# A minibinder against a mannitol phosphotransferase IIA component

Target, mannitol-specific phosphotransferase enzyme IIA component: MKKVLELENIKVNLNSVSKEEAIRFAGEHLLNLGYVQKEYIDSMLRRENNLTTYIGNHVAIPHGDTGSASLVKTTGIVFHHYKKGVDFGKEKAHFIIGIASKDNYHLEILANIAEIFSDADLVKSFLKKEVTVEKVFKLLQGE

Starting binder, 77 residues: SDFRIYIRILRKFLSKAKNAEDKNIDELKEFLKEVEDVLEKFEKELKKDDTDNAQLRLFIIFLEIMQDFLLFKIKKQ

The predicted pose of the binder on its target:
């Protein structure tokens, strides 16, 4: 029914905010698109506080804590690009990928994201150019 | 560069997960144990923290999501 990722799931060139505000904004985006119940947002914040979801190469992947699958209506991903990044500690996250997952349909997409963002040269090159929703969508489709 | 090796391992587990619909409960529990063993190993590695642990976090997060998926499938049976 609802797709894991569409153009409306992508926001680009956002102005920097605090880590907590960025995670909340990703959760609100998931909520507004119908992927999660409201309580999922706080579960994402709790998960980050337990152990950061920053995974290197300017990427964070906030998601809910253990047992939060009951708060997910359908699996989906939102993708946020912050022009100047969000402070996650030693490095800034320029890409914040909010994940709501309750099934295996979307592990393939997560694996593709991991492959893309494990390539530091690709990420650096992508950030040097104008970032648009269409370019992000193509990148996530394996372009 | 060793991150590509971790991605290959994640792809292997993803392939096994695609067949989860065809697995009986004993097979699901066996796969869950395999995932949990790998997850525990990498969580211990993260605590040692002499190197860049950010990439290891991706591996752990993927395994956590897979663990939750397998637990959900087992509970449905």
């Amino acid at each position: 029914m609802k797709k894991v990722l569409e153009l409306e799931n992508i926001k680009v060139n956002l102005n920097s905010v605090s880590k907590e505000e960025a995670i909340r904004f990703a959760g609100e985006h998931l909520l507004n698109l119908g992927y999660v119940q409201k309580e999922y947002i706080d579960s994402m914040l709790r998960r980050e506080n337990n152990l950061t979801t920053y995974i290197g190469n300017h990427v964070a992947i906030p998601h809910g804590d253990t047992g939060s699958a009951s708060l997910v209506k359908t699996t989906g991903i939102v993708f946020h690009h912050y022009k100047k990044g969000v402070d996650f500690g030693k490095e800034k996250a320029h890409f914040i990928i909010g994940i709501a997952s309750k099934d295996n349909y979307h592990l393939e997409i997560l694996a593709n994201i991991a492959e893309i963002f494990s390539d530091a040269d690709l990420v650096k090159s992508f950030l040097k150019k104008e970032v648009t929703v269409e370019k992000v969508f193509k990148l996530l489709q394996g372009e | 560069s060793d991150f590509r090796i971790y991605i290959r391992i994640l792809r292997k587990f993803l392939s096994k997960a695609k067949n989860a619909e065809d697995k009986n409960i004993d097979e699901l529990k066996e796969f869950l144990k395999e995932v949990e063993d790998v997850l525990e190993k990498f969580e211990k590695e993260l605590k040692k923290d002499d190197t860049d642990n950010a990439q290891l976090r991706l591996f752990i997060i993927f395994l956590e999501i897979m663990q939750d998926f397998l637990l959900f499938k087992i509970k449905k049976q």

The site combined a nonpolar patch around target I55, I61, L107, L110 and A114 with H63, polar loops and the charged R47, E108 and E115. The binder approached it mainly with helices 1 and 3. All structures and binding outcomes here were computed from models, not measured. Each variant was made from the template, the best design up to that point.

## Helix 1 and the start of helix 3

The edits L14F+A54K were predicted to match the template. In helix 1, binder L14 had touched target L107 and E108, whereas the larger ring reached L107, L110 and A111. In helix 3, K54 added target G56 to its I55 contact. Binder I65 lost target L107, however, so gains and losses may have cancelled. Neither edit was kept.

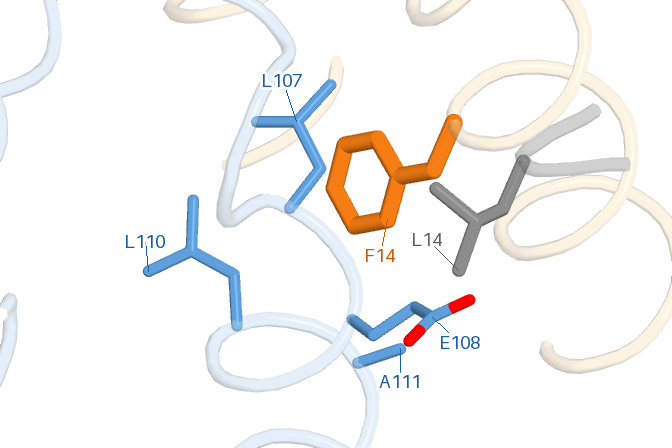
L14F beside target L107, E108, L110 and A111, with the old side chain gray, the new one orange and target residues blue. Only one of the repeated predictions is pictured each time, with dashes for its possible hydrogen bonds; a bond that most other predictions lack is treated as absent in the text.

Against the template, F3Y+K18E+Q55E was predicted to leave binding about unchanged. Binder F3 had rested on target S118, while tyrosine only grazed E115 and S118. Position 18 brushed target N104 with either charge, and position 55 had no lasting contact either way. These peripheral edits were dropped.

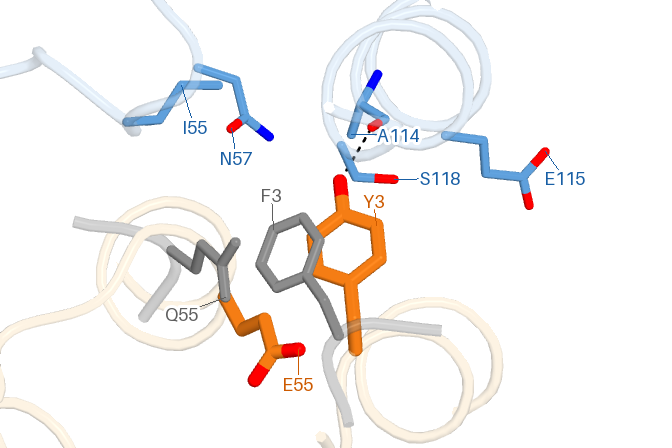
F3Y and Q55E near target I55, N57, A114, E115 and S118.

The short version for L58I: likely better binding. Leucine, in helix 3, had touched target I55 and A114, and isoleucine added I61 and I113. Branching closer to the backbone probably fitted this nonpolar hollow better, even though binder R11 lost its bonds to target N112 and E115. This variant became the template.

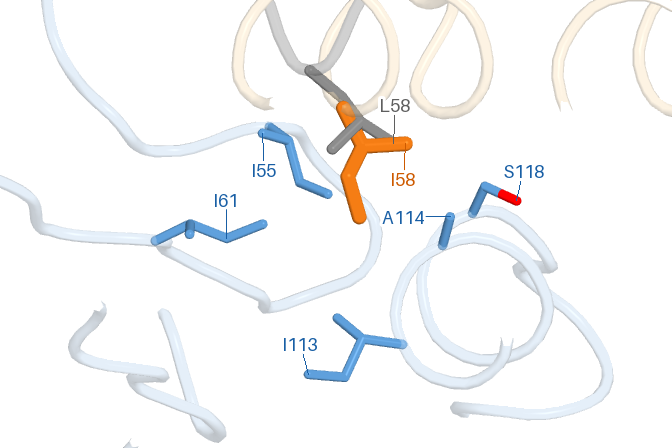
L58I among target I55, I61, I113, A114 and S118.

## Helix 3 and the target loops

Following D68N, the target was expected to be bound about as well as by the template. Binder D68 had lain against target T66 and hydrogen-bonded to the backbone of G67 and A69. Asparagine kept T66 and G67 but exchanged A69 for D65, suggesting that this loop did not require a charged partner. The template stayed.

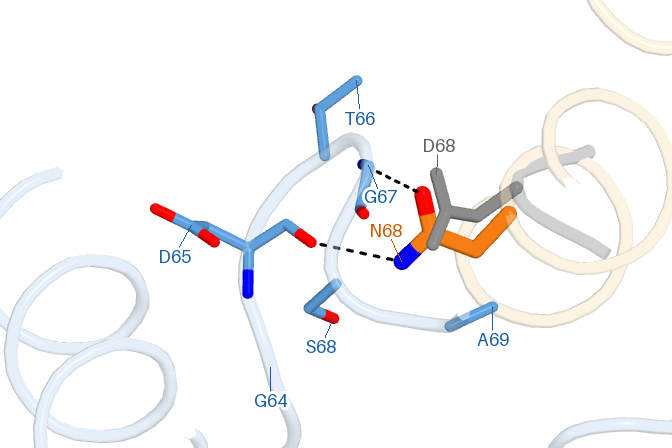
D68N beside the target stretch from G64 to A69.

For R11L+I65A+F69I, predicted affinity fell below the template's. Leucine at binder position 11 could not replace arginine's salt bridge to target E108. A65 left target H63 and I99 for H106, and I69 left K102, D103 and Y105 for L107. The binder shifted as a whole, perhaps because two supporting side chains had shrunk, but no single edit could be blamed.

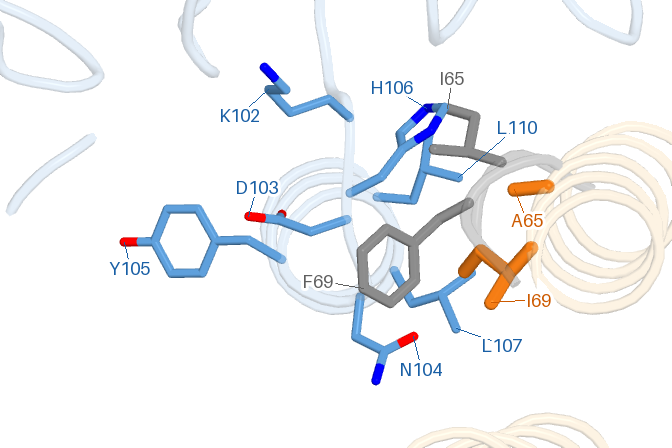
I65A and F69I near target K102 through L107 and L110.

The pair I7A+I65F was predicted to underperform the template by a wide margin. Binder I7 had lightly touched target A111, A114 and E115, where alanine made no stable contact. F65 kept target H63 but lost I99, and the salt bridge from binder R11 disappeared. The ring may have fitted poorly, though the shortened helix 1 side chain could also have mattered.

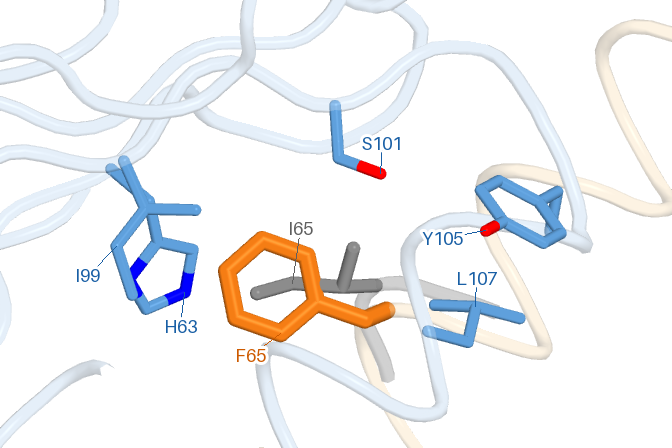
I65F among target H63, I99, S101, Y105 and L107.

Against the template, R11K+R57L was predicted to make a poorer binder. Lysine moved the salt bridge from target E108 to E115, and L57 touched target I55 as arginine had. Meanwhile binder I58 lost target I61 and I113. Looser packing there was a plausible cause, although which edit produced it was unclear.

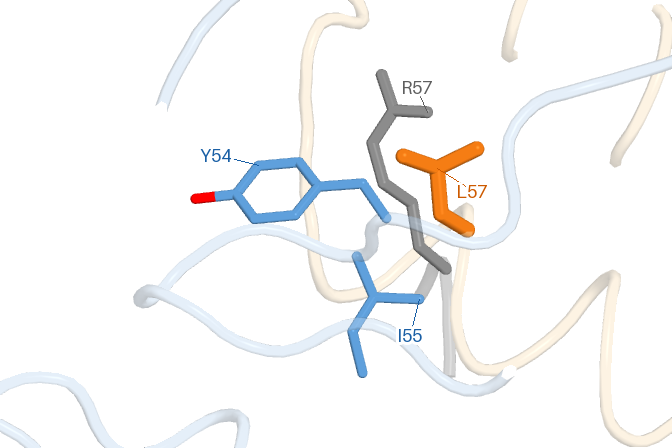
R57L beside target Y54 and I55.

The short version for F72D: likely no change. Near the end of helix 3, the ring had covered target A69, S70 and K102, while aspartate kept only A69. Binder K76 also came close to the like-charged target K102. The contacts did not explain why this cost so little, and the edit was not retained.

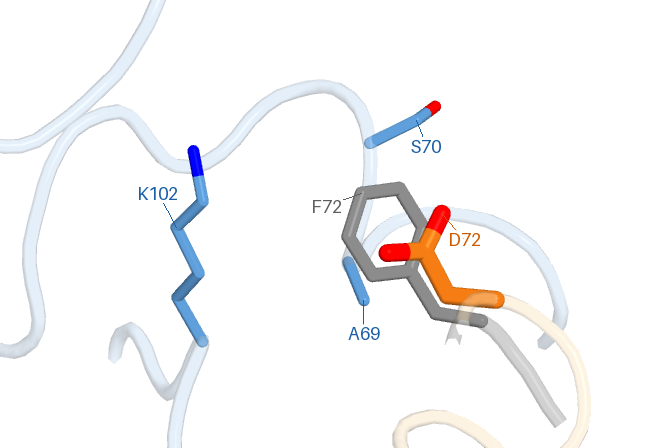
F72D near target A69, S70 and K102.

## The nonpolar patch and its rim

Following F3D+E21V+I61M, the target was expected to be bound far worse than by the template. No reliable bound arrangement emerged, so new contacts could not be read. Binder F3 had touched target A114 and E115, binder I61 had met H63, and E21 had no regular partner. An aspartate near E115 or a flexible methionine beside H63 might have been responsible.

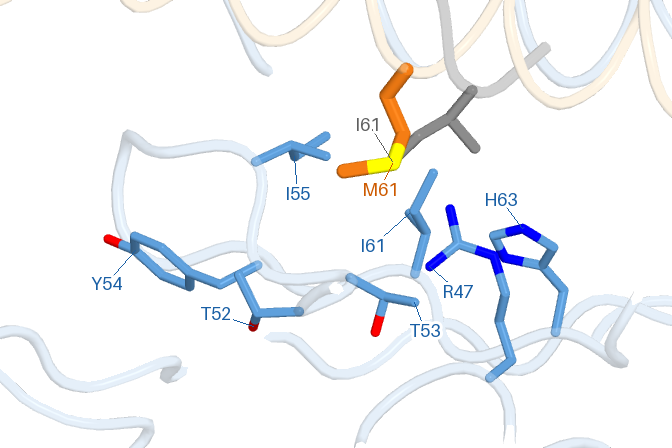
I61M near target R47, T52 through I55, I61 and H63.

For R11K+Q55V+D68S, predicted affinity dropped far below the template's. Binder K11 formed no lasting replacement for the bridge to target E108, and V55 lost glutamine's contact with S118. The short S68 kept the backbone bond to target G67 but lost T66 and A69. Losses at three separate places probably added up.

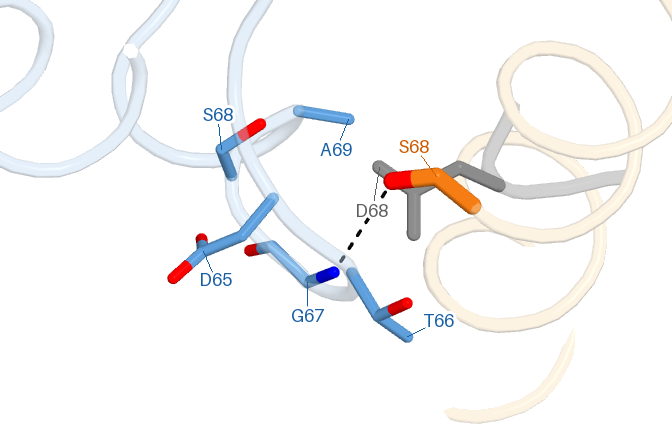
D68S beside target D65, T66, G67, S68 and A69.

The single edit I58V was predicted to underperform the template. Valine still touched target I55 and A114 but no longer reached I61 or I113. Since valine branches like isoleucine but has one carbon fewer, binder position 58 apparently needed length as well as shape.

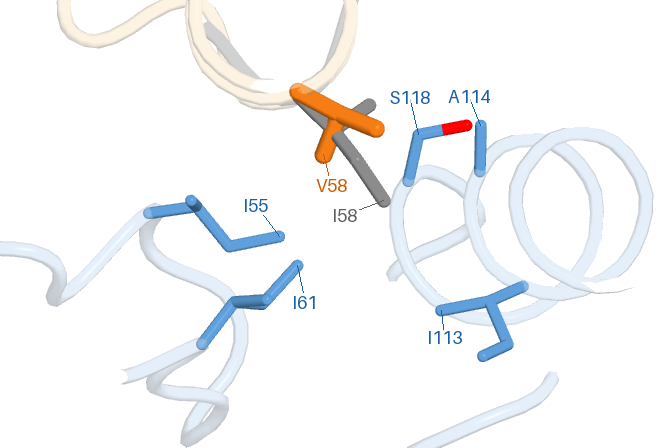
I58V among target I55, I61, I113, A114 and S118.

Against the template, R11L+I58K+I65V was predicted to make a much poorer binder. The model could not place it with confidence. The edits removed the charge facing target E108, put a charge at the position facing I55 and I113, and shortened the side chain facing H63 and I99. Burying lysine would be costly, but this variant did not isolate that effect.

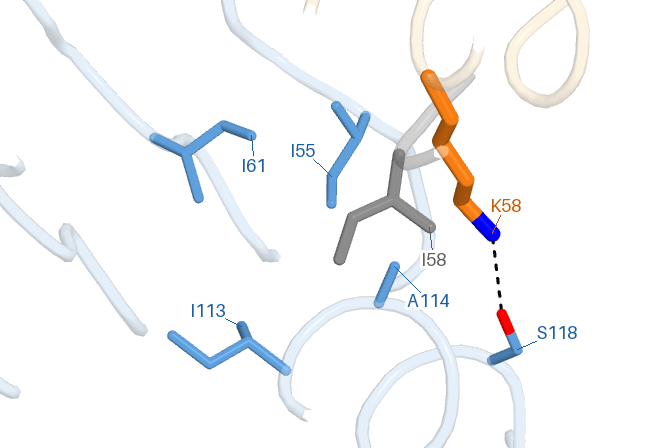
I58K near target I55, I61, I113, A114 and S118.

The short version for F3R: likely no change. Binder F3 had rested on target A114 and E115, whereas arginine hydrogen-bonded to the E115 backbone. Binder R11 gained a salt bridge to E115, while D68 and F69 each lost a contact. This rim position seemed to tolerate either chemistry, and the template kept phenylalanine.

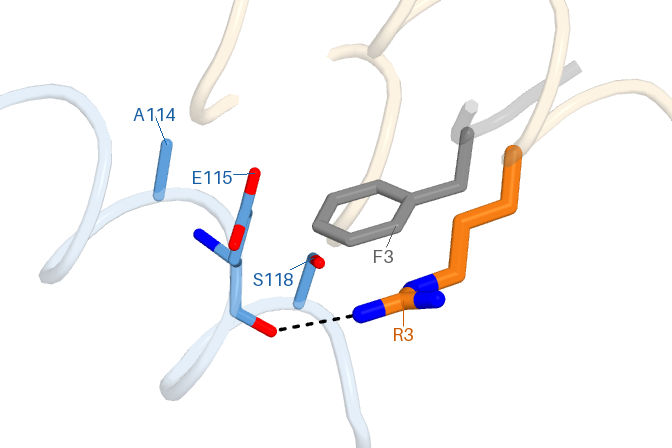
F3R beside target A114, E115 and S118.

## Around target I55 and L107

Following L14R+A54V+D68N, the target was expected to be bound far better than by the template. Binder R14 touched target L107 as leucine had. A54 had met only target S118, while valine also reached I55 and G56. N68 again exchanged the target A69 backbone for D65, and added a bond to S68.

Because D68N alone had changed little, the gain probably involved one or both other edits, or the combination. It came despite binder R11 losing its bridge to target E108. All three edits entered the template.

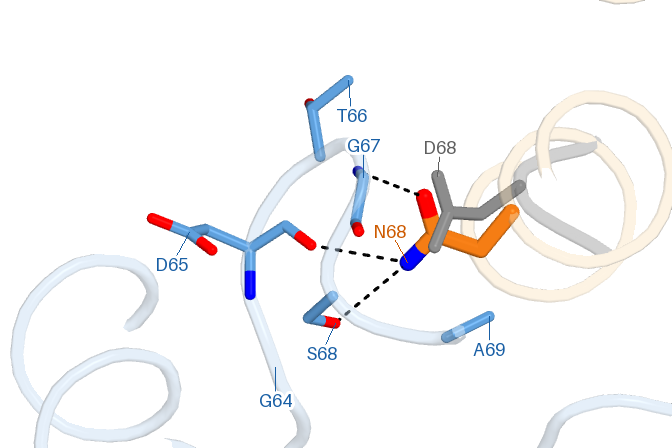
D68N alongside target G64, D65, T66, G67, S68 and A69.

For V54L+R57D, predicted affinity fell far below the new template's, with no dependable model of the complex. Binder V54 had fitted against target I55, G56 and S118, and R57 had lain on I55. Leucine may have been the wrong shape, or aspartate, short and charged, may have been a poor cover for I55.

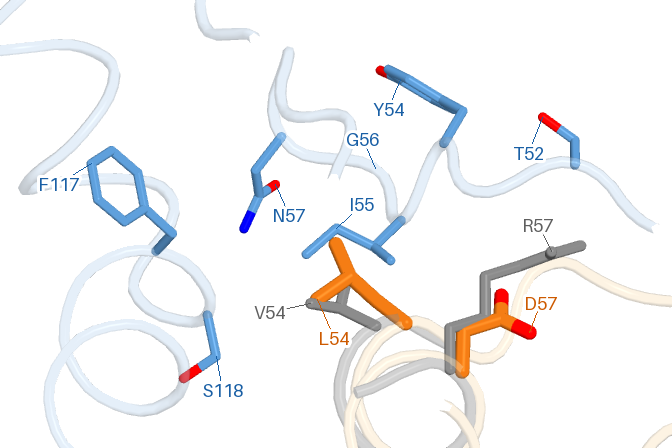
V54L and R57D near target T52, Y54 through N57, F117 and S118.

The pair N24G+I65L was predicted to outperform the template. Binder position 24, in a loop, had no persistent target contact before or after. I65 had touched target I99 and L110, whereas leucine reached H63, I99, S101 and L107. That broader fit was the likelier explanation, though an indirect effect of glycine could not be excluded. Both edits were kept.

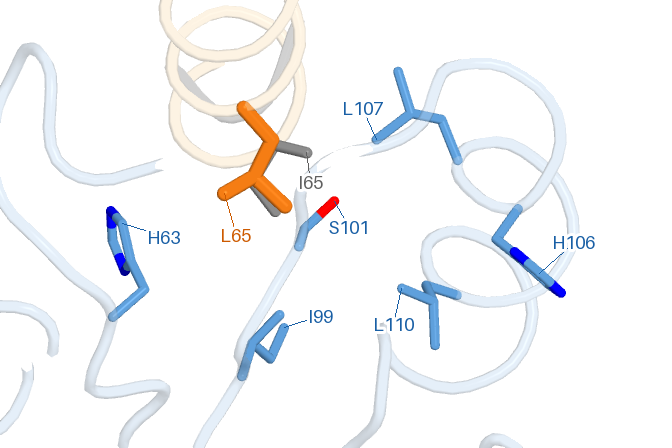
I65L among target H63, I99, S101, H106, L107 and L110.

## What the target wants

The best design carried L14R+N24G+A54V+L58I+I65L+D68N and was predicted to bind far better than the starting binder.

Its sequence: SDFRIYIRILRKFRSKAKNAEDKGIDELKEFLKEVEDVLEKFEKELKKDDTDNVQLRIFIIFLELMQNFLLFKIKKQ

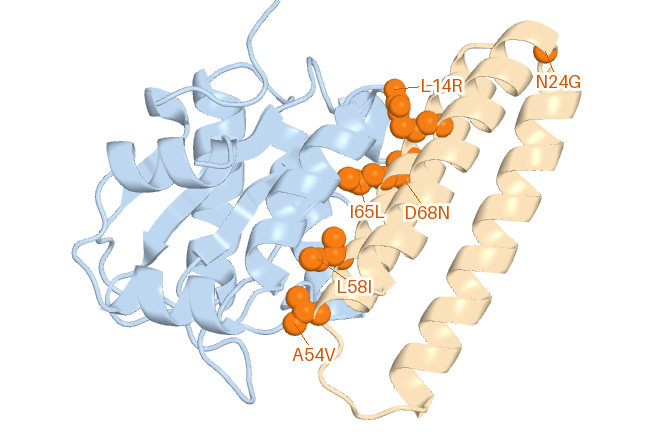
The whole final complex, with the target pale blue, the binder pale orange and side chains that differ from the start as orange spheres.

The predictions favored a closely fitted nonpolar face on binder helix 3. The clearest preference was isoleucine over leucine or valine at position 58, although in the final model it retained only target I55 and A114. Beside it, the best design placed V54 against target I55 and G56, I61 against I61 and H63, F62 against L110, A111 and A114, and L65 against H63, I99 and L107.

Around that face, the predictions favored polar partners. In the final model, binder R11 and R14 both formed salt bridges to target E108, and R14 also hydrogen-bonded to N104 and Y105. Binder E64 paired with target R47, and N68 bonded to the backbone of D65 and G67. Binder positions 3 and 72 tolerated some very different side chains.

The predictions argued against shortening position 58 and, from combined edits only, against a charge there, replacing R11 or R57, or putting a smaller or aromatic side chain at position 65.